# Mutational notes on a minibinder for a Leptospira YceI family protein

The target was a YceI family protein from Leptospira. The chosen site poses a mixed chemical problem. Its strands present basic residues (K43, R47, R152, K183) and acidic ones (E54, E181, D185) close to the apolar L45 and the aromatic Y56, while a polar loop (K83, T84, G85, N86) borders the patch. A binder must cover the greasy parts without leaving the charges unanswered.

Target sequence: MNYKNRKFLLRNSFLILLALGITSRQAAENKTVLPKLKISEGKVLFRSEAPQEEIYGSGSSVSGEVDPQTGSVQIFIDIRDYKTGNHLRDAHMHENYLESDLFPKASFVGKISSYDPQSGKVAALGTFQFHGQQKENFKIEGILSPENRKFRLTSSFFILLEDYKIEIPKLLIFKLNNKVEVKTDFLLEPSE

The starting design was a 63-residue minibinder, with helix 1 and helix 2 joined by a short loop.

Starting binder sequence: MSEEEFNEFKREYEAAFKMMDRMGFSKEEQKNYFEEWLSGLREAGEEELAEWLYEKYREKFGV

Predicted structure:
């Protein structure tokens, strides 16, 4: 709890303090600056299912921060790390669809819009950038849970490849699922 | 592939399986990821890694 409960303890910030083991007394007596949380480990899985081509892939290149004082979220992914288990398919994907040499990064920059500490349900609203395009007012929902003085943030969302000007071959237009499921699992640690 | 590269792939796959467990992936979802990755490794000629991955599949799903 913040002594000026109202100056610096947003509802979300207070709950993060409890997960970090910071007592409300400590927060109130010594104007505590809430530490930023940095992604220390991450895994992303992606899936695109279509009758003629199924793609299951993963990557671990992720960085970012969550600032509990402002609710800000910044997450960055190096697309070039992402793979499907077959070098020829990966090379084709990066060269012909993702154009990873031109657009090596994806990002989400936004703010936490809601958090229920009892369930861990969290939502963030921001701008998602991918393949040189951006989509504003992008909502991501997930679970933010305490884990041994750290946090684990998981999420699940969909992207539509056409929203990011990724070409889908005309031959497959009736049968290719434009929708890609993305699932994430990030470990967040207090940064110094 | 070098022993160091081989061990890195093992760690990456193991992290993915831990993620699937933490996020409550269904048995079918996990098998789909696993079987597609196995298929890709075999097509690319990575038989030693594919055999290791298949053994993890058997351990996980009781096959």
């Amino acid at each position: 709890m913040n002594y000026k409960n109202r100056k610096f303890l947003l509802r979300n910030s207070f709950l993060i303090l409890l997960a970090l083991g910071i007592t409300s007394r400590q927060a109130a007596e010594n104007k505590t600056v809430l530490p930023k949380l940095k992604i220390s480990e991450g895994k992303v899985l992606f899936r695109s299912e279509a009758p003629q081509e199924e793609i299951y892939g993963s990557g671990s290149s992720v960085s970012g921060e969550v600032d509990p004082q402002t609710g800000s979220v910044q997450i960055f992914i190096d697309i070039r790390d992402y793979k499907t288990g077959n070098h020829l398919r990966d090379a084709h994907m990066h060269e012909n669809y993702l154009e990873s040499d031109l657009f090596p990064k994806a990002s989400f920059v936004g703010k936490i819009s809601s958090y229920d500490p009892q369930s861990g349900k969290v939502a963030a609203l921001g701008t998602f950038q991918f393949h040189g395009q951006q989509k504003e007012n992008f909502k991501i929902e997930g679970i933010l849970s305490p884990e041994n003085r750290k946090f684990r943030l998981t999420s699940s969302f969909f992207i539509l490849l056409e929203d990011y000007k990724i070409e889908i071959p005309k031959l497959l237009i009736f049968k290719l699922n434009n929708k890609v499921e993305v699932k994430t699992d990030f470990l967040l640690e207090p940064s110094e | 592939m070098s022993e160091e590269e081989f061990n890195e792939f093992k760690r990456e796959y193991e992290a993915a399986f831990k993620m699937m467990d933490r996020m409550g992936f269904s048995k079918e979802e996990q098998k789909n990821y696993f079987e597609e990755w196995l298929s890709g490794l075999r097509e690319a000629g990575e038989e030693e890694l594919a055999e290791w991955l298949y053994e993890k599949y058997r351990e996980k799903f009781g096959v």

All structures here are models, and the verdicts on binding come from computed interface predictions, not from measured affinities. Each mutant was built on the reference, meaning the best design so far, and replaced it only if predicted to bind better.

## 1. M23Q + E29Q

These mutations placed glutamine at position 23 of helix 1 and position 29 of helix 2. Together they were predicted to diminish binding strongly, so the starting design remained the reference. There, M23 lay against target T154 and K183, and E29 formed a salt bridge with K183 despite the nearby like charge of target E181. The mutant's placement on the target was not predicted with confidence, so its new contacts are unknown. A likely factor is the loss of one apolar and one charged side chain, but the pair cannot be separated here.

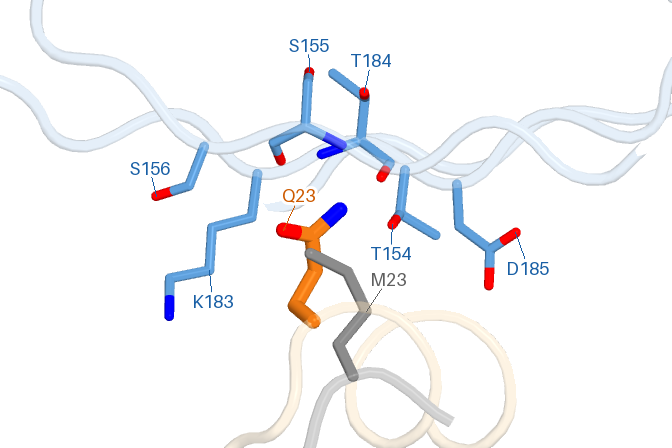
Binder M23Q laid onto the earlier design's pose, with the old side chain in gray, the new one in orange, and target residues including T154 and K183 in blue. Dashes in these pictures mark polar contacts in a single prediction; a bond that most other predictions lack is treated as absent in the text.

## 2. F25M + L41M

Methionine replaced phenylalanine in the loop between the helices and leucine on helix 2. The mutant was predicted to boost binding and became the reference. M25 covered the same target residues as F25 had, L45 and K183. At position 41 the backbone hydrogen bond with the backbone of target G85 persisted, and M41 also rested against G85. Methionine's flexible apolar chain may suit both places, although the two contributions were not separated.

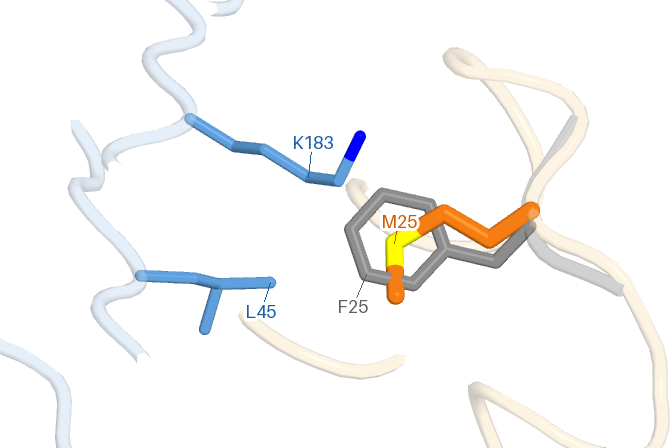
Binder F25M beside target L45 and K183.

## 3. R22E + E29M + E43Q

This mutant reversed the charge at position 22 of helix 1 and neutralized positions 29 and 43 of helix 2. It was predicted to diminish binding severely, and the reference stood. In that reference, R22 made a salt bridge with target D185 and lay along R152, E29 paired with target R47, and E43 had only a slight contact with N86. No reliable binding pose emerged for the mutant. Placing E22 near D185 would set two negative charges together, a plausible part of the loss, but the three mutations were not resolved.

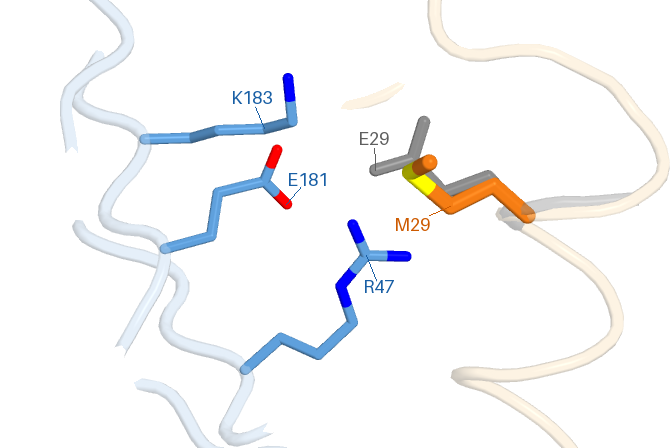
Binder E29M laid onto the earlier design's pose, near target R47, E181 and K183.

## 4. E12D + N32Q + Y33F

One mutation shortened an acid on helix 1, one lengthened an amide on helix 2, and one removed a hydroxyl from the neighboring tyrosine. The trio was predicted to diminish binding, so it was not carried forward. Its contacts nevertheless looked full. D12 kept its salt bridge with target K43 and its hydrogen bond to S60, and gained a salt bridge with K83. Q32 stayed against Y56 and added a hydrogen bond to R47. F33 still covered L45 and Y56, and now reached F46 and R47. The listed contacts do not explain the weaker prediction, nor do they show which mutation was responsible.

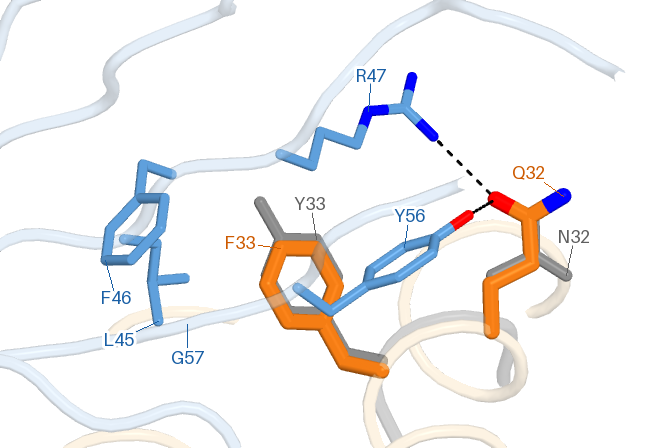
Binder N32Q and Y33F with target L45, F46, R47 and Y56.

## 5. R22K

This single mutation exchanged arginine for lysine on helix 1, keeping the positive charge. It was nonetheless predicted to diminish binding drastically, and R22 was retained. The arginine had bridged to target D185 while lying along R152, whose like charge was close by. With lysine, the model gave no trustworthy placement of the binder. Positive charge alone was therefore apparently not enough; arginine's larger, flatter end group may matter here.

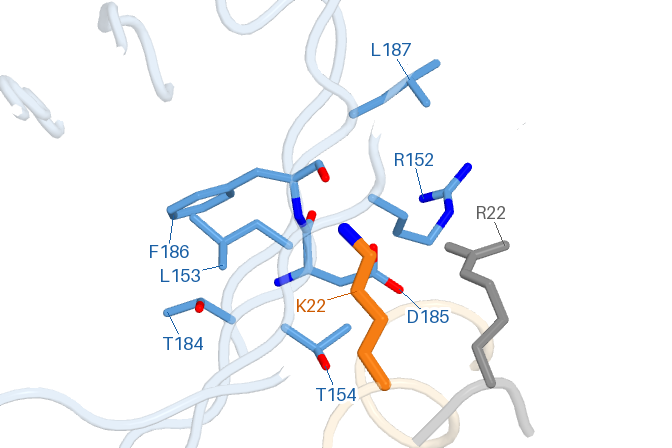
Binder R22K laid onto the earlier design's pose, near target R152 and D185.

## 6. R22L

Leucine at the same helix 1 position removed the charge altogether. Binding was again predicted to diminish greatly, leaving the reference in place. The salt bridge from R22 to target D185 and the contact with R152 were what the reference had to lose, and the mutant's position on the target could not be predicted confidently. An apolar side chain cannot pair with D185, which probably contributed.

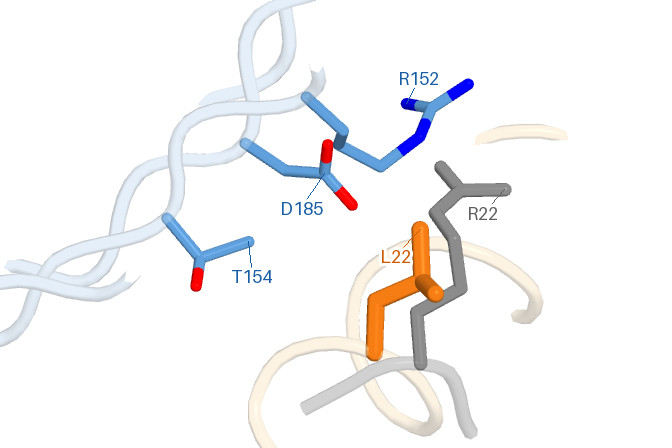
Binder R22L laid onto the earlier design's pose, with target R152, T154 and D185.

## 7. E29D

Aspartate replaced glutamate on helix 2, preserving the negative charge on a shorter side chain. Predicted binding was essentially unchanged, and the reference kept E29. Both residues formed a salt bridge with target R47. The close like charge of target E181, present with E29, was no longer seen with D29. Retaining the charge probably accounts for the tolerance.

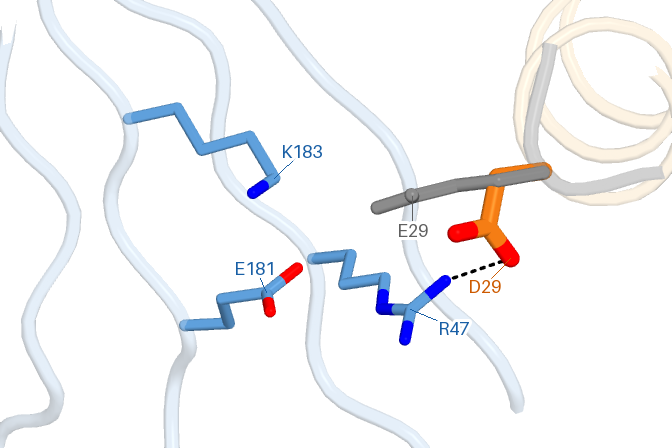
Binder E29D with target R47, E181 and K183.

## 8. M19Y + M25Q

Here an aromatic residue entered helix 1 at position 19, and a polar amide entered the loop at position 25. The mutant was predicted to diminish binding strongly and was set aside. M19 had been a broad contact, touching target K43, L45, K183, T184 and D185, while M25 covered L45 and K183. Neither replacement could be assigned dependable contacts. Glutamine is a poorer partner for apolar L45, but the tyrosine may equally have caused the damage.

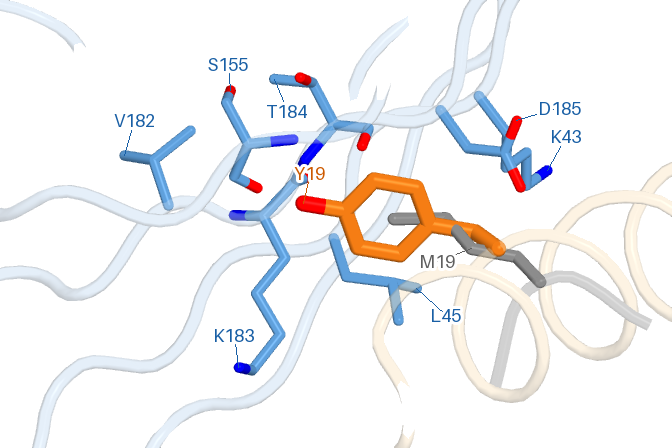
Binder M19Y laid onto the earlier design's pose, with target K43, L45, K183 and D185.

## 9. A16I + M25Q

Isoleucine replaced the small alanine on helix 1, alongside glutamine in the loop. Predicted binding diminished sharply, so neither mutation was kept. A16 had made only marginal contact with target K43 and L45, whereas M25 lay on L45 and K183. The mutant again lacked a well-defined pose. Added bulk at 16 and added polarity at 25 are both reasonable suspects.

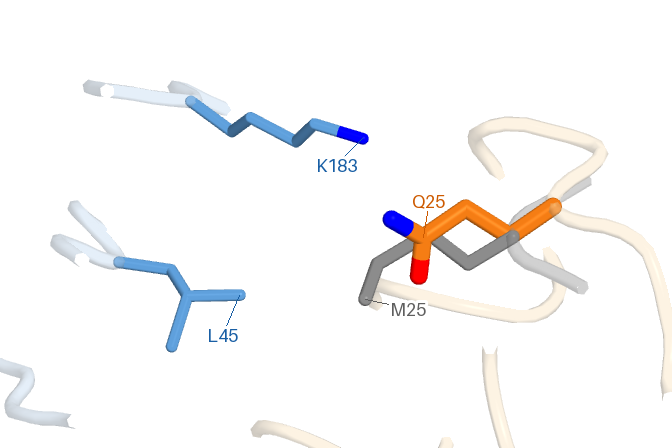
Binder M25Q near target L45 and K183.

## 10. M25K + M41Y

A positive charge was introduced in the loop and an aromatic ring on helix 2. This combination was predicted to diminish binding heavily, and the reference did not change. M25 had rested on target L45 and K183; M41 had lain against G85, with its backbone hydrogen-bonded to that glycine's backbone. No confident arrangement replaced these contacts. Lysine at 25 would bring like charge toward K183, a possible cause, though M41Y was not isolated.

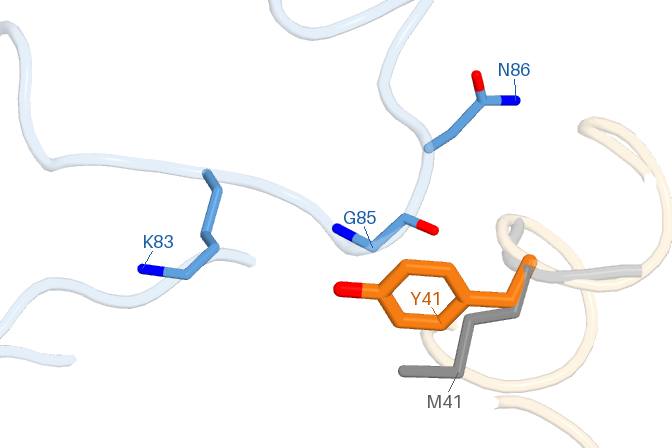
Binder M41Y laid onto the earlier design's pose, near target K83, G85 and N86.

## 11. M19F + W37F + M41L

Phenylalanine replaced methionine on helix 1 and tryptophan on helix 2, while leucine returned at position 41. The mutant was predicted to diminish binding markedly, and all three mutations were dropped. In the reference, W37 covered target L45, Y56 and S58, and its side chain hydrogen-bonded to the backbone of Y56. M19 spanned K43, L45, K183, T184 and D185. The mutant's interface was too uncertain to read. Phenylalanine cannot form tryptophan's hydrogen bond, one likely cost among three unresolved changes.

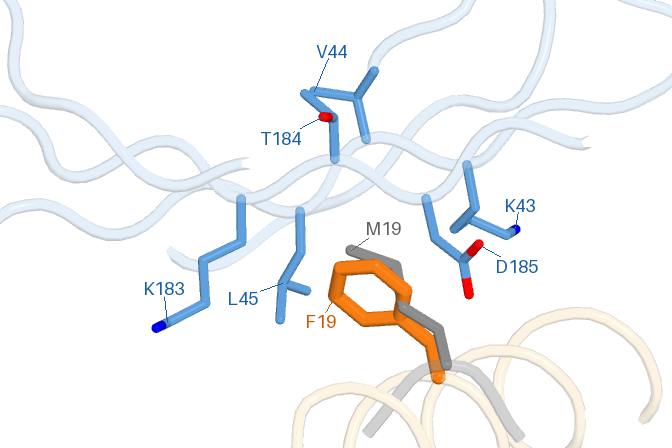
Binder M19F with target K43, L45, K183, T184 and D185.

## 12. E29Q

This mutation kept nearly the size of the helix 2 glutamate but removed its charge. It was predicted to diminish binding, though less severely than the mutants that lost a confident pose, and E29 stayed in the reference. E29's salt bridge with target R47 disappeared, and Q29 held no lasting contact. On helix 1, E12 also lost its salt bridge with K43 and its hydrogen bond to S60. A neutral amide cannot replace a salt bridge, which probably explains part of the decline.

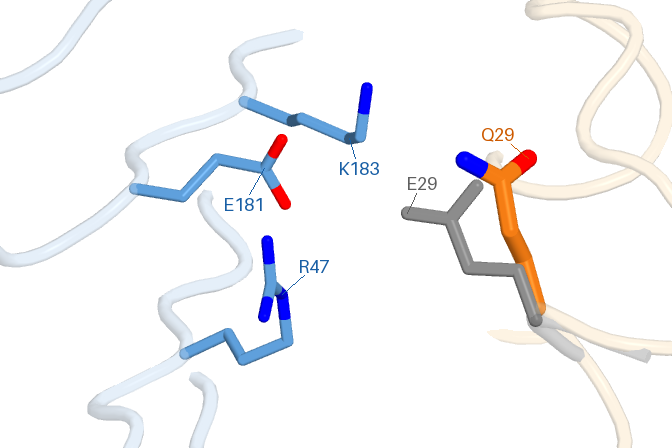
Binder E29Q near target R47, E181 and K183.

## 13. A16Y + E29A + E43W

Large aromatic residues replaced a small one on helix 1 and an acidic one on helix 2, while alanine removed the charge at 29. Binding was predicted to diminish profoundly; the reference was unaltered. A16 had only grazed target K43 and L45, E43 had scarcely met N86, and E29 had bridged to R47. The model could not settle on an interface for the mutant. Losing E29's charge may have contributed, but the bulky substitutions confound the result.

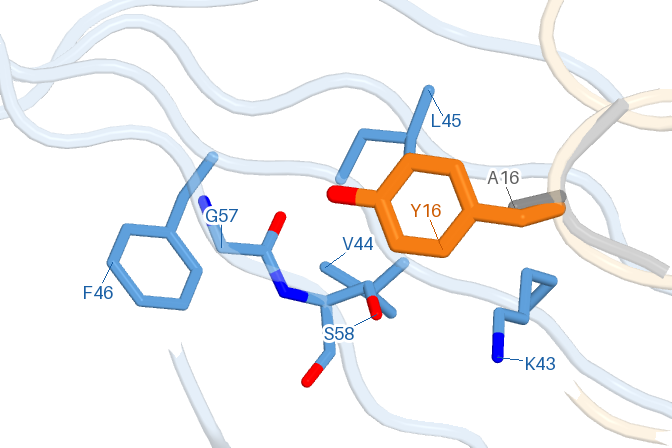
Binder A16Y laid onto the earlier design's pose, near target K43, L45 and G57.

## 14. M19W + G40V

Tryptophan took position 19 of helix 1, and valine replaced a glycine on helix 2. The pair was predicted to diminish binding strongly and was not adopted. M19's wide contact ran over target K43, L45, K183, T184 and D185, while G40 sat at the edge of G85, N86 and R89. No convincing pose was recovered. Both mutations add bulk where the binder meets the target, so crowding is plausible at either position.

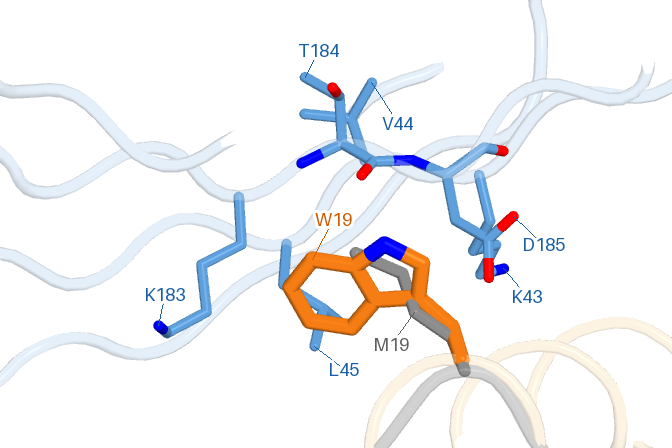
Binder M19W laid onto the earlier design's pose, with target K43, L45, K183 and D185.

## 15. M19K + M25E + W37F

Two methionines, one on helix 1 and one in the loop, became charged, and the helix 2 tryptophan became phenylalanine. The mutant was predicted to diminish binding severely, so the reference persisted. It gave up M19's apolar coverage, M25's contact with target L45 and K183, and W37's contacts with L45, Y56 and S58, including the hydrogen bond to the backbone of Y56. What replaced them could not be modelled confidently. The loss of apolar surface is a likely contributor, shared among mutations that remain unseparated.

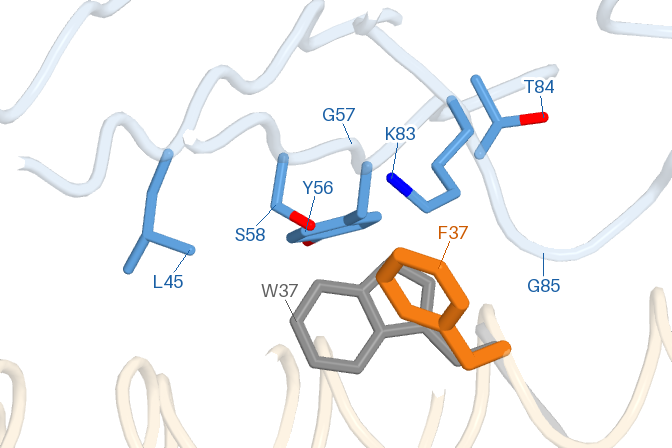
Binder W37F laid onto the earlier design's pose, near target L45, Y56 and S58.

## 16. A44D

Aspartate replaced alanine on helix 2, beside the target's polar loop. This single mutation was predicted to boost binding, and it entered the reference. A44 had only rested against target N86. D44 contacted both N86 and H87, hydrogen-bonded to each, and also hydrogen-bonded to the backbone of H87. M41 lost its packing against G85 in the process. The gain probably reflects the hydrogen bonds that aspartate can form and alanine's side chain cannot.

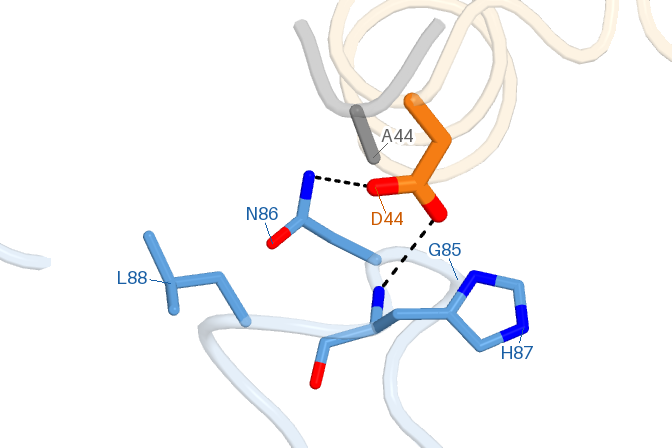
Binder A44D with target G85, N86 and H87.

## 17. N7D + S39A + M41N

This mutant combined an acid on helix 1 with a small apolar residue and a polar amide on helix 2. It was predicted to boost binding and became the new reference. Positions 7 and 39 had no steady target contact before or after mutation. N41 retained the backbone hydrogen bond with the backbone of target G85 that M41 had made. The contacts therefore do not explain the improvement, and no one mutation can be credited.

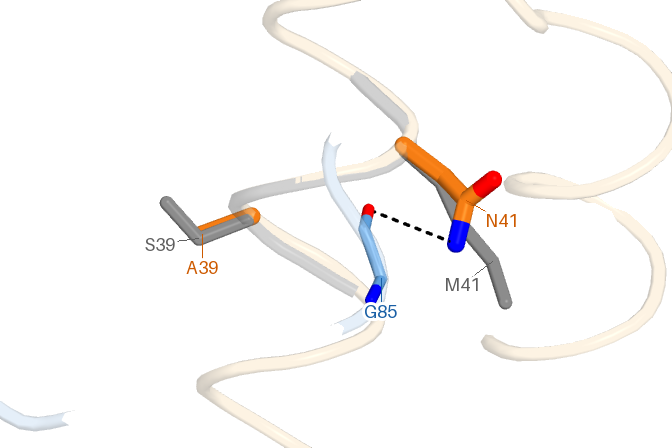
Binder S39A and M41N near target G85.

## 18. A16Y + M19R

Both mutations lay on helix 1, placing tyrosine at 16 and arginine at 19. They were predicted to diminish binding very strongly, and the reference was retained. A16 had touched target K43 and L45 only lightly, while M19 had covered K43, L45, K183, T184 and D185. The mutant had no secure predicted pose. Arginine would add positive charge near K43 and K183, a possible penalty, but the bulk of Y16 was not tested separately.

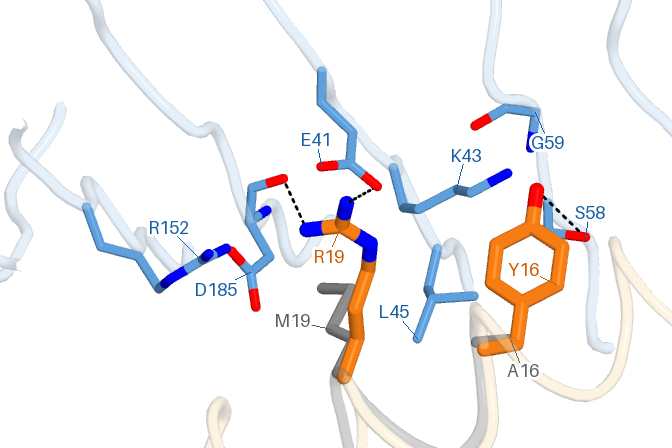
Binder A16Y and M19R near target K43, L45, R152 and D185.

## The final design

The best design overall was the mutant from section 17, which differed from the start by N7D, F25M, S39A, L41N and A44D. It was predicted to bind far better than the starting design.

Final binder sequence: MSEEEFDEFKREYEAAFKMMDRMGMSKEEQKNYFEEWLAGNREDGEEELAEWLYEKYREKFGV

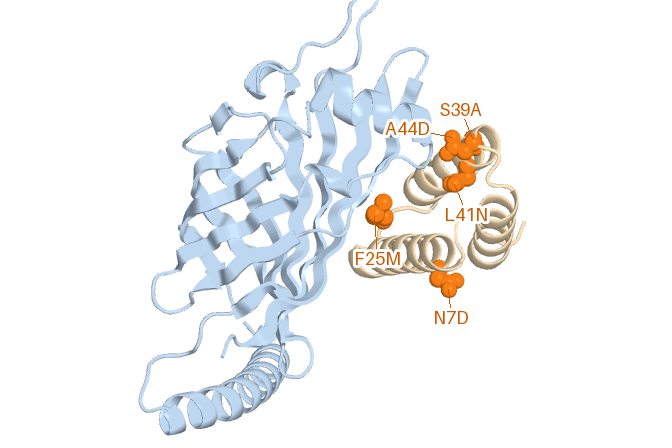
The whole final complex, with the target in pale blue, the binder in pale orange, and side chains that differ from the start as orange spheres.

## What this target wants from a binder

The predictions favor an apolar center ringed by specific polar contacts. Toward target L45 and K183, positions 19 and 25 appear to want methionine. Aromatic and basic replacements at 19 all accompanied large losses, as did glutamine, lysine and glutamate at 25, though always alongside other mutations. Position 23 may also favor methionine, but M23Q was never isolated. W37 is best kept for its contacts around Y56, with the same caution about W37F.

The clearest requirement is arginine at 22, facing D185 and R152: lysine and leucine each failed alone. Position 29 favors a negative charge, since aspartate was tolerated and glutamine alone was harmful. Its salt bridge was not a constant feature, however, and was absent from the final model.

Beside N86 and H87, aspartate at 44 is favored by a single-mutation result. Position 41 accepted methionine and then asparagine within improved mutants, so its backbone contact with G85 seems compatible with different side chains. Bulk at 16 and 40 is best avoided, although neither position was tested alone.